Target sequence, from a DNA primase/nucleoside triphosphatase C-terminal domain-containing protein: MANSQIDLFLQEATYLDEAPEPGMSRDRLYGLYTSWCFINQQSPGPESKFWAAMKHRINPKKNSLRMKGPAAADYIVSTYPDLL

Starting binder sequence, a nanobody (VHH) of 123 residues: EVQLVESGGGLVQPGGSLRLSCAASGFTFSSYFMSWVRQAPGKGLEWIGVIWDDGGTDYNPSLKSLVTISRDNSKNTLYLQMNSLRAEDTATYYCARGPKTPLERPARRGGIWGQGTTVTVSS

The two are predicted to dock like this:
């Protein structure tokens, strides 16, 4: 949890944006993480364990993270490309 | 019956602008986050962005400067404003209803989308 899975999630599903608006909320970050896990055929950890690991990497209340990539697509659409 | 019906597509010249609409019915529109996706001919789906139930937005970073998503909850309508259109923006554009809330996990069954509206950007 606290190592390669979270680091890969952050690398693949997020990017930093220095815009003045706040980054992703706690709930949206966990939602994105569960989508990243689904598309990578991994089991998501419980929200409490996810945040225990994440707080070593970002400030949950003040972050500049935005979502990207296939995990963002899965999260916001809830279906993945094969349906068309 | 839940329905999403896109409209506003057509032929537009490079550099032009277009506003797409998505009429929603059969559900409590204001309770769902809504999104736009597109599919260019012969390509996979590309997400454009999302407008959350609180009115906030997030965009695909590659399209962020070219698009604006808005919603009118009183008219059950989702909008996509596109500016400075390019030939690579030629695609079928779909609106999609996400899960009821961002916390509805695993919400694999909450997604609904329309039949699409086609935008062609050509000289």
């Amino acid at each position: 949890m606290a190592n390669s899975q979270i680091d890969l999630f952050l690398q693949e599903a997020t990017y930093l944006d220095e815009a003045p608006e706040p980054g992703m909320s706690r709930d949206r970050l966990y939602g994105l993480y569960t989508s990243w896990c689904f598309i990578n055929q991994q089991s998501p950890g419980p929200e409490s364990k996810f945040w225990a690991a994440m707080k070593h990497r970002i400030n949950p209340k003040k972050n500049s993270l935005r979502m990207k990539g296939p995990a963002a697509a899965d999260y916001i659409v809830s279906t993945y490309p094969d349906l068309l | 019956e839940v329905q999403l019906v896109e409209s506003g597509g057509g032929l537009v010249q490079p550099g032009g602008s277009l506003r797409l609409s998505c009429a929603a019915s059969g559900f409590t529109f204001s309770s769902y986050f809504m999104s736009w996706v597109r599919q260019a001919p012969g390509k996979g789906l590309e997400w454009i962005g999302v407008i959350w139930d609180d009115g906030g937005t997030d965009y695909n970073p590659s399209l962020k400067s070219l698009v604006t998503i808005s919603r009118d909850n009183s008219k059950n309508t989702l909008y996509l404003q596109m500016n400075s259109l390019r030939a690579e923006d030629t695609a079928t554009y779909y609106c999609a209803r996400g899960p009821k809330t961002p916390l509805e996990r695993p919400a694999r069954r909450g997604g609904i989308w329309g039949q699409g509206t086609t935008v062609t950007v050509s000289s």

The site on the target centres on a helical stretch from Ala72 to Val77 and the loop that follows it. Other helical residues, including Asp27, Arg28, Phe38 and Glu47, lie within reach, as do the strand residues Tyr15, Arg66 and Met67. The nanobody meets this mixed nonpolar and charged surface with both its binding loops (CDRs) and its framework.

Residues are numbered sequentially along each chain, not by an antibody scheme, and every mutation is in the binder. All structures and changes in binding described here are predictions, not measurements.

## Mutant 1: positions 52, 103 and 111

The first mutant is Trp52Phe + Leu103Lys + Gly111Arg. In CDR2, Trp52 lies against target Arg28, Met67, Tyr75 and Ile76. In CDR3, Leu103 touches target Asp27, while Gly111 has no steady partner.

Compared with the starting design, the predicted outcome is a gain, and all three mutations are kept. Phe52 retains target Arg28 and Met67, Lys103 adds a salt bridge to target Glu47, and Arg111 reaches target Ser78, although binder Arg108 loses target Phe38 and Asp74. Lysine plausibly suits two acidic neighbours better than leucine does, but this comparison cannot apportion the credit.

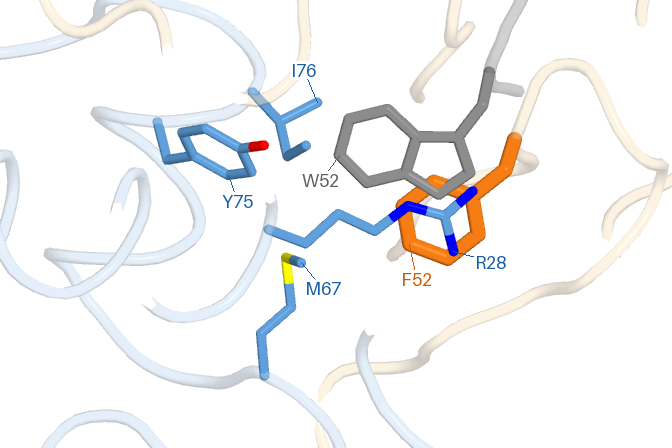
Trp52Phe, with the old side chain in gray, the new one in orange, and target Arg28, Met67, Tyr75 and Ile76 in blue. Dashes in these pictures mark polar contacts in a single prediction; the text counts only contacts that most of the models share.

## Mutant 2: position 33

Phe33Trp enlarges a CDR1 ring that rests on target Arg28, Tyr75 and Ile76.

Its predicted effect is to strengthen binding, and it joins the best design so far. Tryptophan keeps the same partners and may cover them more fully. Elsewhere, binder Arg105 gains hydrogen bonds to target Gly31 and Thr34, while binder Asp53 and Asp54 lose salt bridges to target Arg28.

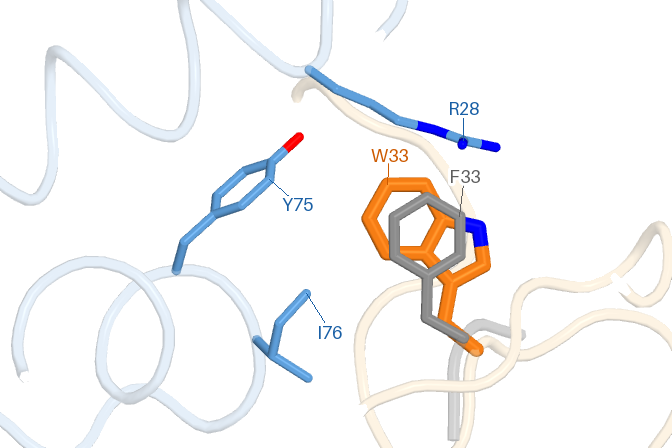
Phe33Trp beside target Arg28, Tyr75 and Ile76.

## Mutant 3: positions 52, 58 and 105

Next comes Phe52Met + Asp58Thr + Arg105Tyr. Phe52 touches target Arg28, Asp58 pairs with target Arg66, and Arg105 pairs with target Asp74 while hydrogen bonding to target Gly31, Thr34 and Ser35.

With these mutations in place, the nanobody is expected to bind far worse, so they are dropped. No reliable bound structure emerges. Removing charge pairs from both CDR2 and CDR3 is a possible cause.

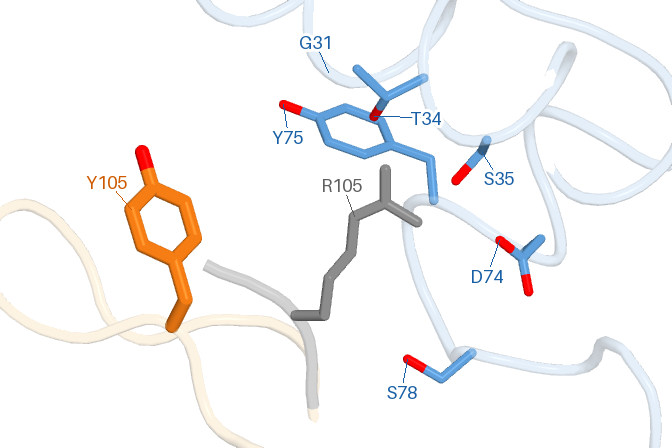
Arg105Tyr laid onto the earlier design's pose, near target Gly31, Thr34, Ser35 and Asp74.

## Mutant 4: positions 54 and 59

Asp54Tyr + Tyr59Phe alters CDR2, where Asp54 now only grazes target Arg28 and the backbone of Tyr59 hydrogen bonds to target Tyr15.

Swapping in this pair leaves a much weaker predicted binder with an uncertain placement, and neither mutation is kept. Phenylalanine could still make a backbone bond, so suspicion falls on replacing the small, acidic Asp54 with a bulky ring, though that change is not isolated here.

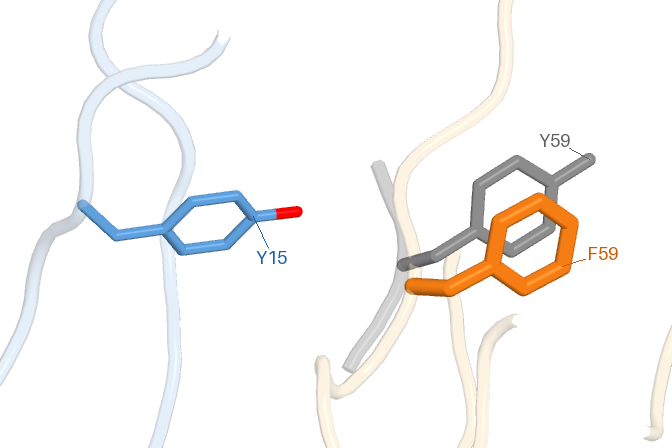
Tyr59Phe beside target Tyr15.

## Mutant 5: positions 58 and 98

In Asp58Glu + Gly98Ile, the old aspartate contacts target Arg66 and Met67, and the CDR3 glycine scarcely reaches target Ile76.

Against the best design so far, the computed outcome is a gain, and both mutations are carried forward. Glu58 keeps the salt bridge to target Arg66 and adds a hydrogen bond to the backbone of target Met67. Ile98 settles against target Ile76 and Val77, and binder Asp54 regains its bridge to target Arg28. The longer acid may reach its partners more easily, and isoleucine may fill space beside a nonpolar patch. Either or both could account for the gain.

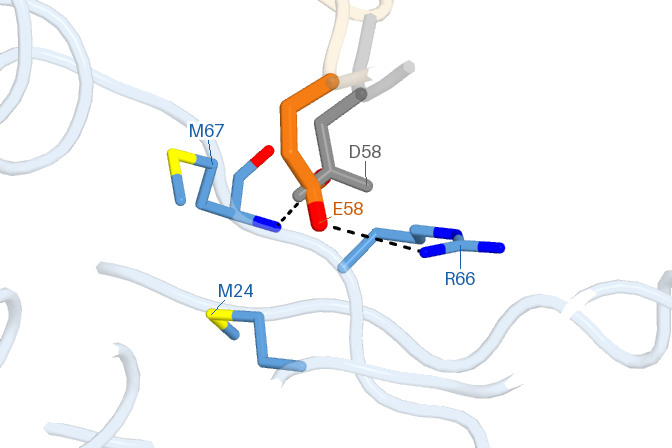
Asp58Glu beside target Met24, Arg66 and Met67.

## Mutant 6: positions 50, 53 and 103

Val50Phe + Asp53Trp + Lys103Gln replaces a valine touching target Ile76, an aspartate at the fringe of target Arg28, and a lysine now bridging target Asp27 and Glu47.

The predicted effect is to weaken binding greatly, and the set is discarded. The complex cannot be modelled with confidence. Two large rings may crowd CDR2, and neutral glutamine cannot form salt bridges.

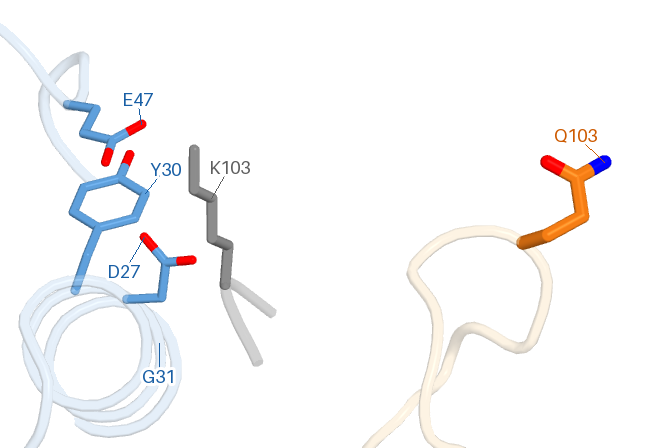
Lys103Gln laid onto the earlier design's pose, near target Asp27 and Glu47.

## Mutant 7: position 102

Pro102Thr changes a CDR3 residue that touches target Asp27 and hydrogen bonds through its backbone to target Tyr75.

With threonine in place, the nanobody is expected to bind worse, so proline stays. Both interactions survive, and the contacts do not explain the loss. Proline's restricted backbone may help hold the loop in shape.

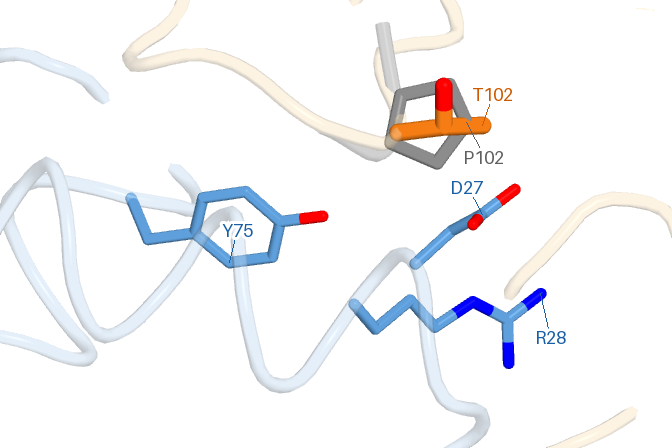
Pro102Thr beside target Asp27, Arg28 and Tyr75.

## Mutant 8: position 54

Asp54Gln puts a longer, neutral amide in place of the acid paired with target Arg28.

The swap leaves a far weaker predicted binder, with no dependable bound arrangement, and is not kept. This single mutation shows the position's sensitivity, which probably reflects a preference for a short, negative side chain opposite the arginine.

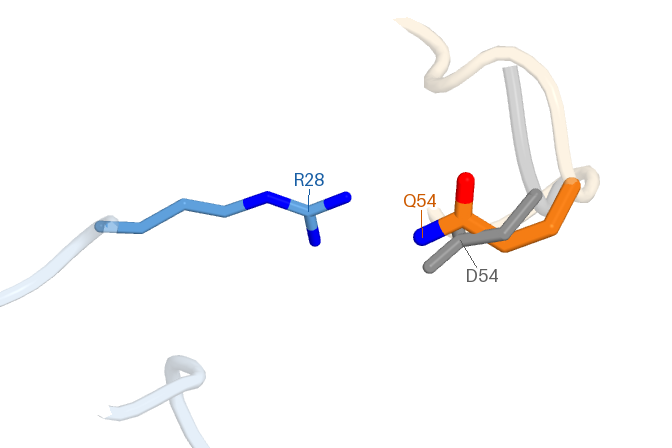
Asp54Gln laid onto the earlier design's pose, near target Arg28.

## Mutant 9: positions 54, 58 and 98

Asp54Tyr + Glu58Gly + Ile98Thr changes the acids paired with target Arg28 and Arg66, along with the isoleucine on target Ile76 and Val77.

Relative to the best design so far, the predicted outcome is a large loss, and the mutant is set aside. Its placement is unresolved, but it presumably sacrifices both charge pairing and nonpolar contact.

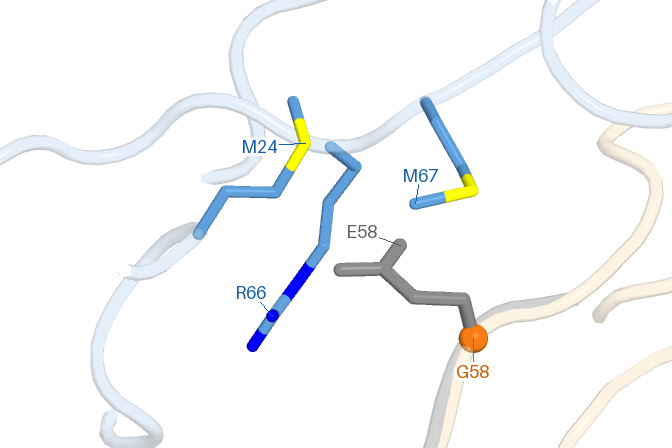
Glu58Gly laid onto the earlier design's pose, near target Met24, Arg66 and Met67.

## Mutant 10: position 103

Lys103Leu restores the starting residue where lysine forms salt bridges with target Asp27 and Glu47.

Its computed effect is to weaken binding sharply, so lysine stays. Leucine still touches target Asp27 but bridges neither acid, and binder Pro102 loses its hold on target Asp27 and Tyr75. This reversal isolates one mutation from mutant 1 and suggests that the positive charge anchors this part of CDR3.

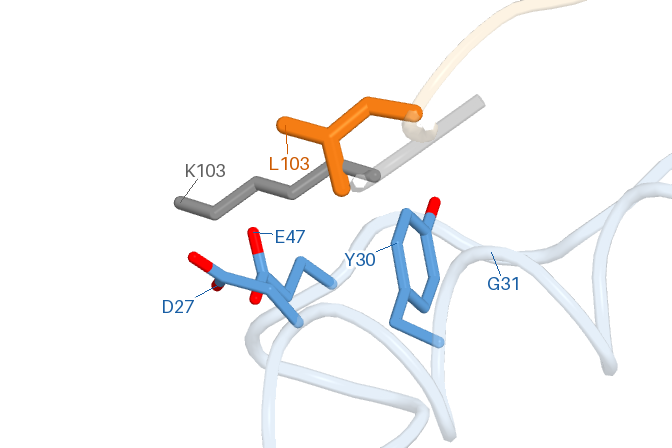
Lys103Leu beside target Asp27, Tyr30, Gly31 and Glu47.

## Mutant 11: position 50

Val50Ile adds one carbon to a CDR2 side chain resting on target Ile76.

With isoleucine in place, the nanobody is predicted to bind far worse, and valine is retained. Ile50 still meets target Ile76, but binder Trp33 and Phe52 no longer do, and framework Trp47 loses target Met67. The cluster appears so closely fitted that even a little extra bulk displaces the neighbours.

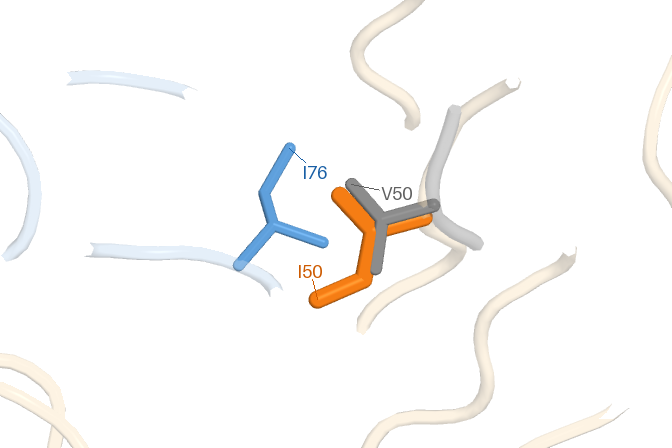
Val50Ile beside target Ile76.

## Mutant 12: positions 98 and 103

Ile98Phe + Lys103Tyr introduces rings where isoleucine meets target Ile76 and Val77 and lysine meets target Asp27 and Glu47.

Swapping them in gives a much weaker predicted binder that cannot be reliably positioned, and both are dropped. Given mutant 10, the missing charge could be enough, so the effect of Phe98 remains unknown.

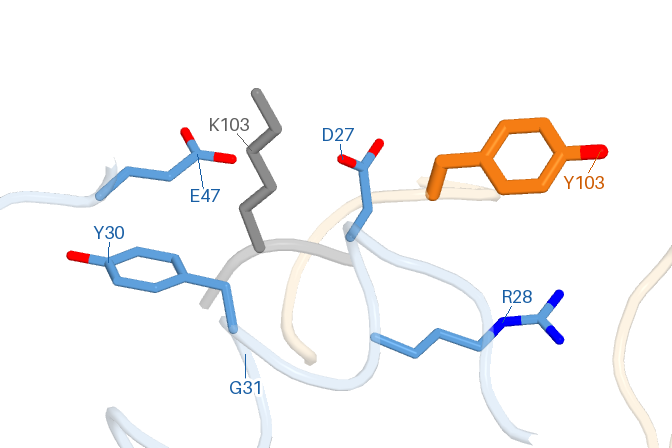
Lys103Tyr laid onto the earlier design's pose, near target Asp27, Arg28 and Glu47.

## Mutant 13: positions 33 and 98

Trp33His + Ile98Ala shrinks two side chains on the central helix. Trp33 contacts target Tyr75 and Ile76, and Ile98 contacts target Ile76 and Val77.

The predicted outcome is a large loss against the best design so far, which stands. His33 merely brushes target Arg28, while Ala98 keeps target Ile76 but not Val77. The smaller residues probably leave this nonpolar surface poorly covered.

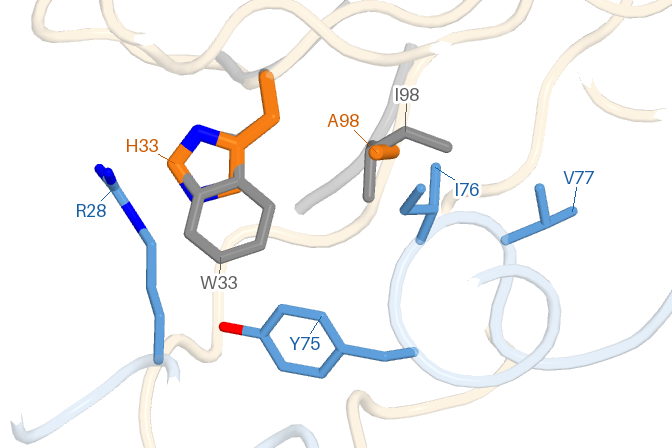
Trp33His + Ile98Ala beside target Arg28, Tyr75, Ile76 and Val77.

## Mutant 14: position 111

Arg111Asn replaces a CDR3 residue that hydrogen bonds to the backbone of target Val77 and Ser78.

The mutation leaves predicted binding about as it is, and arginine is retained. Asparagine bonds to the backbone of target Thr79 instead. Framework Leu45 gains contact with target Tyr80, while binder Ile98 and Pro106 lose links to target Val77 and Ser78, respectively. These exchanges may balance, and a charge at position 111 seems dispensable.

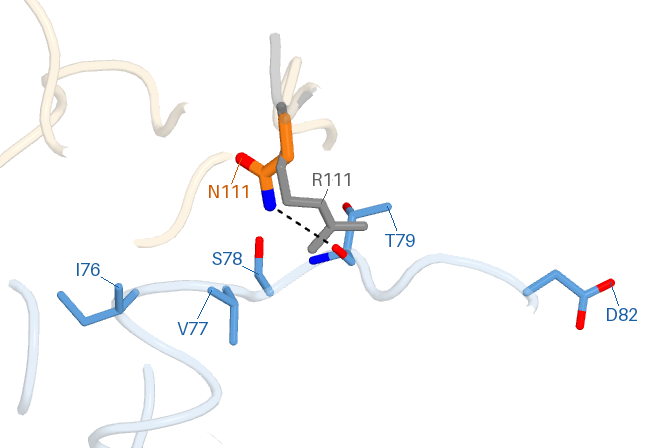
Arg111Asn beside target Val77, Ser78 and Thr79.

## Mutant 15: positions 101 and 105

Thr101Val + Arg105Ser alters CDR3. Thr101 has only marginal contact with target Tyr75, whereas Arg105 lies along target Ser35 and Phe38 and pairs with target Asp74.

With this pair in place, the nanobody is expected to bind far worse, and neither is kept. Val101 remains marginal, and Ser105 only skims target Thr34. Losing arginine's reach and charge is the likelier cause, although the mutations are not tested separately.

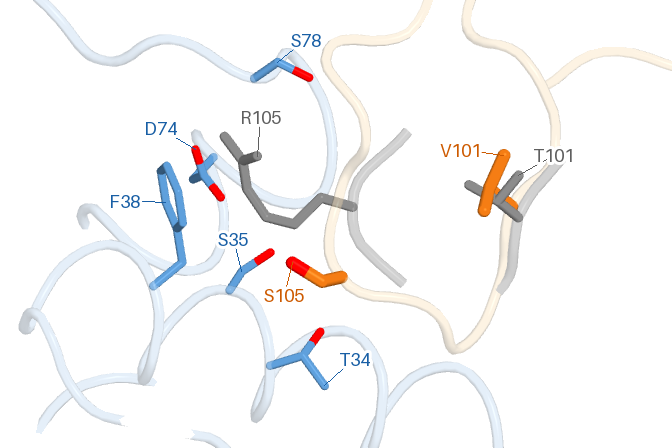
Thr101Val + Arg105Ser with target Thr34, Ser35, Phe38 and Asp74.

## Mutant 16: positions 35 and 57

Ser35Lys + Thr57Lys lengthens two lightly engaged residues. Binder Ser35, in CDR1, sits near target Ile76 and Val77, and Thr57, in CDR2, sits near target Arg66.

The swap leaves a far weaker predicted binder and is discarded. Lys35 reaches target Tyr80 and the backbone of Ile76, but binder Trp33 loses target Ile76, and binder Ile98 and Arg111 lose target Val77. Lys35 may be crowding these neighbours, while Lys57, still hardly in contact, brings a like charge near target Arg66.

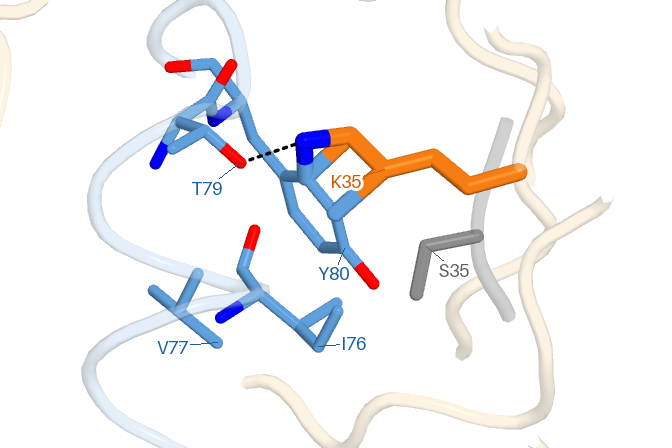
Ser35Lys beside target Ile76, Val77, Thr79 and Tyr80.

## Mutant 17: positions 58 and 108

Glu58Ala + Arg108Gly trims the glutamate that engages target Arg66 and Met67 and the arginine that hydrogen bonds to the backbone of target Ser78.

Compared with the best design so far, the computed outcome is a large loss, and both mutations are dropped. No trustworthy complex is obtained. Lost polar interactions and a more flexible CDR3 could each contribute.

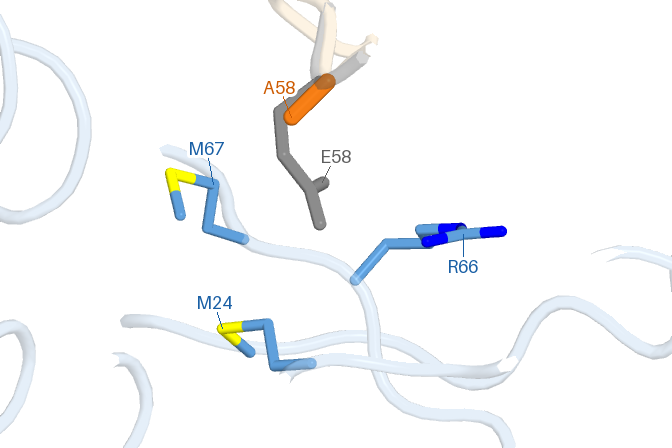
Glu58Ala laid onto the earlier design's pose, near target Met24, Arg66 and Met67.

## Mutant 18: positions 52 and 102

Phe52Lys + Pro102Asn replaces the ring against target Arg28 and Ile76 and the proline against target Asp27 and Tyr75.

The predicted effect is to weaken binding greatly, leaving the bound geometry uncertain, and the pair is not kept. Lysine may repel target Arg28, and removing proline may loosen the loop, as proposed for mutant 7.

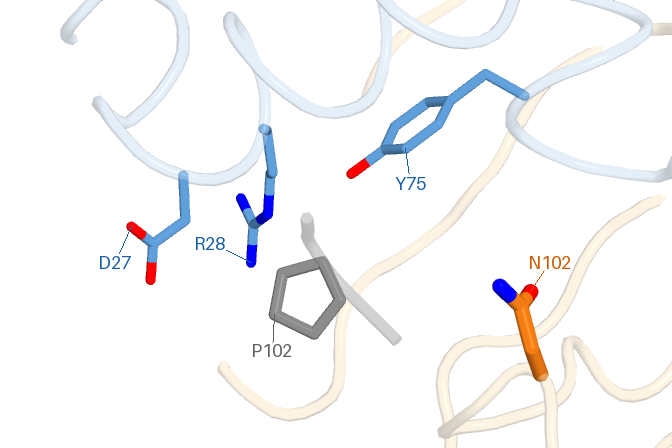
Pro102Asn laid onto the earlier design's pose, near target Asp27, Arg28 and Tyr75.

## Mutant 19: position 35

Ser35Trp puts a large ring where the binder's serine just reaches target Ile76 and Val77.

With tryptophan in place, the nanobody is expected to bind far worse, so serine stays. The mutant has no well-defined placement. Taken with mutant 16, this suggests that there is little room here for a large side chain, whether charged or aromatic.

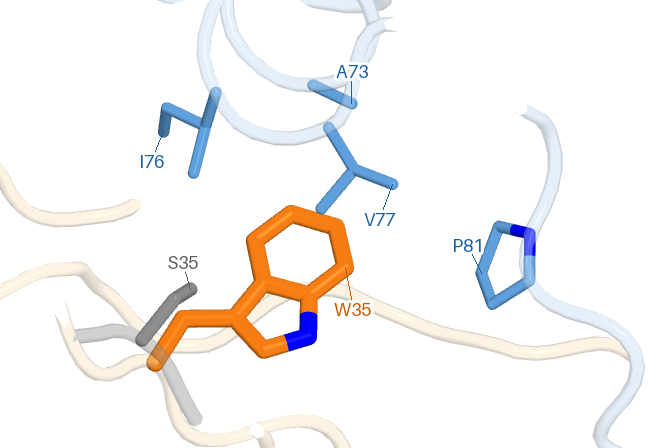
Ser35Trp beside target Ala73, Ile76, Val77 and Pro81.

## The resulting design

The best design overall is mutant 5, which carries Phe33Trp + Trp52Phe + Asp58Glu + Gly98Ile + Leu103Lys + Gly111Arg. It is predicted to bind far better than the starting design, and its interface is modelled with confidence.

Final sequence: EVQLVESGGGLVQPGGSLRLSCAASGFTFSSYWMSWVRQAPGKGLEWIGVIFDDGGTEYNPSLKSLVTISRDNSKNTLYLQMNSLRAEDTATYYCARIPKTPKERPARRGRIWGQGTTVTVSS

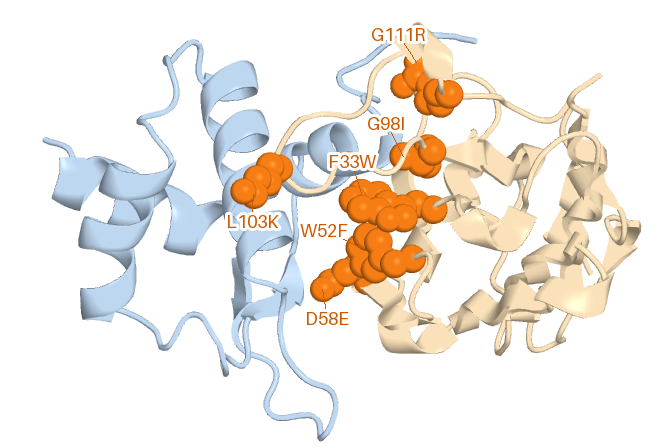
The whole final complex, with the target in pale blue, the binder in pale orange, and side chains that differ from the start as orange spheres.

The predictions favor a closely fitted nonpolar core over target Tyr75, Ile76 and Val77. The binder supplies it through aromatic Trp33, Trp47 and Phe52 and aliphatic Val37, Val50 and Ile98. Around this core, they favor complementary charges: binder Asp54 and Glu58 opposite target Arg28 and Arg66, binder Lys103 between target Asp27 and Glu47, and binder Arg105 beside target Asp74. Single mutations support the charges at positions 54 and 103, whereas the evidence at 58 and 105 comes from combinations. Proline is preferred to threonine at binder position 102, while position 111 accepts either arginine or asparagine as a partner for the target's backbone.

The changes to avoid, on these predictions, are neutralizing the paired charges, shrinking binder positions 33 and 98 together, and adding bulk at binder positions 35 or 50.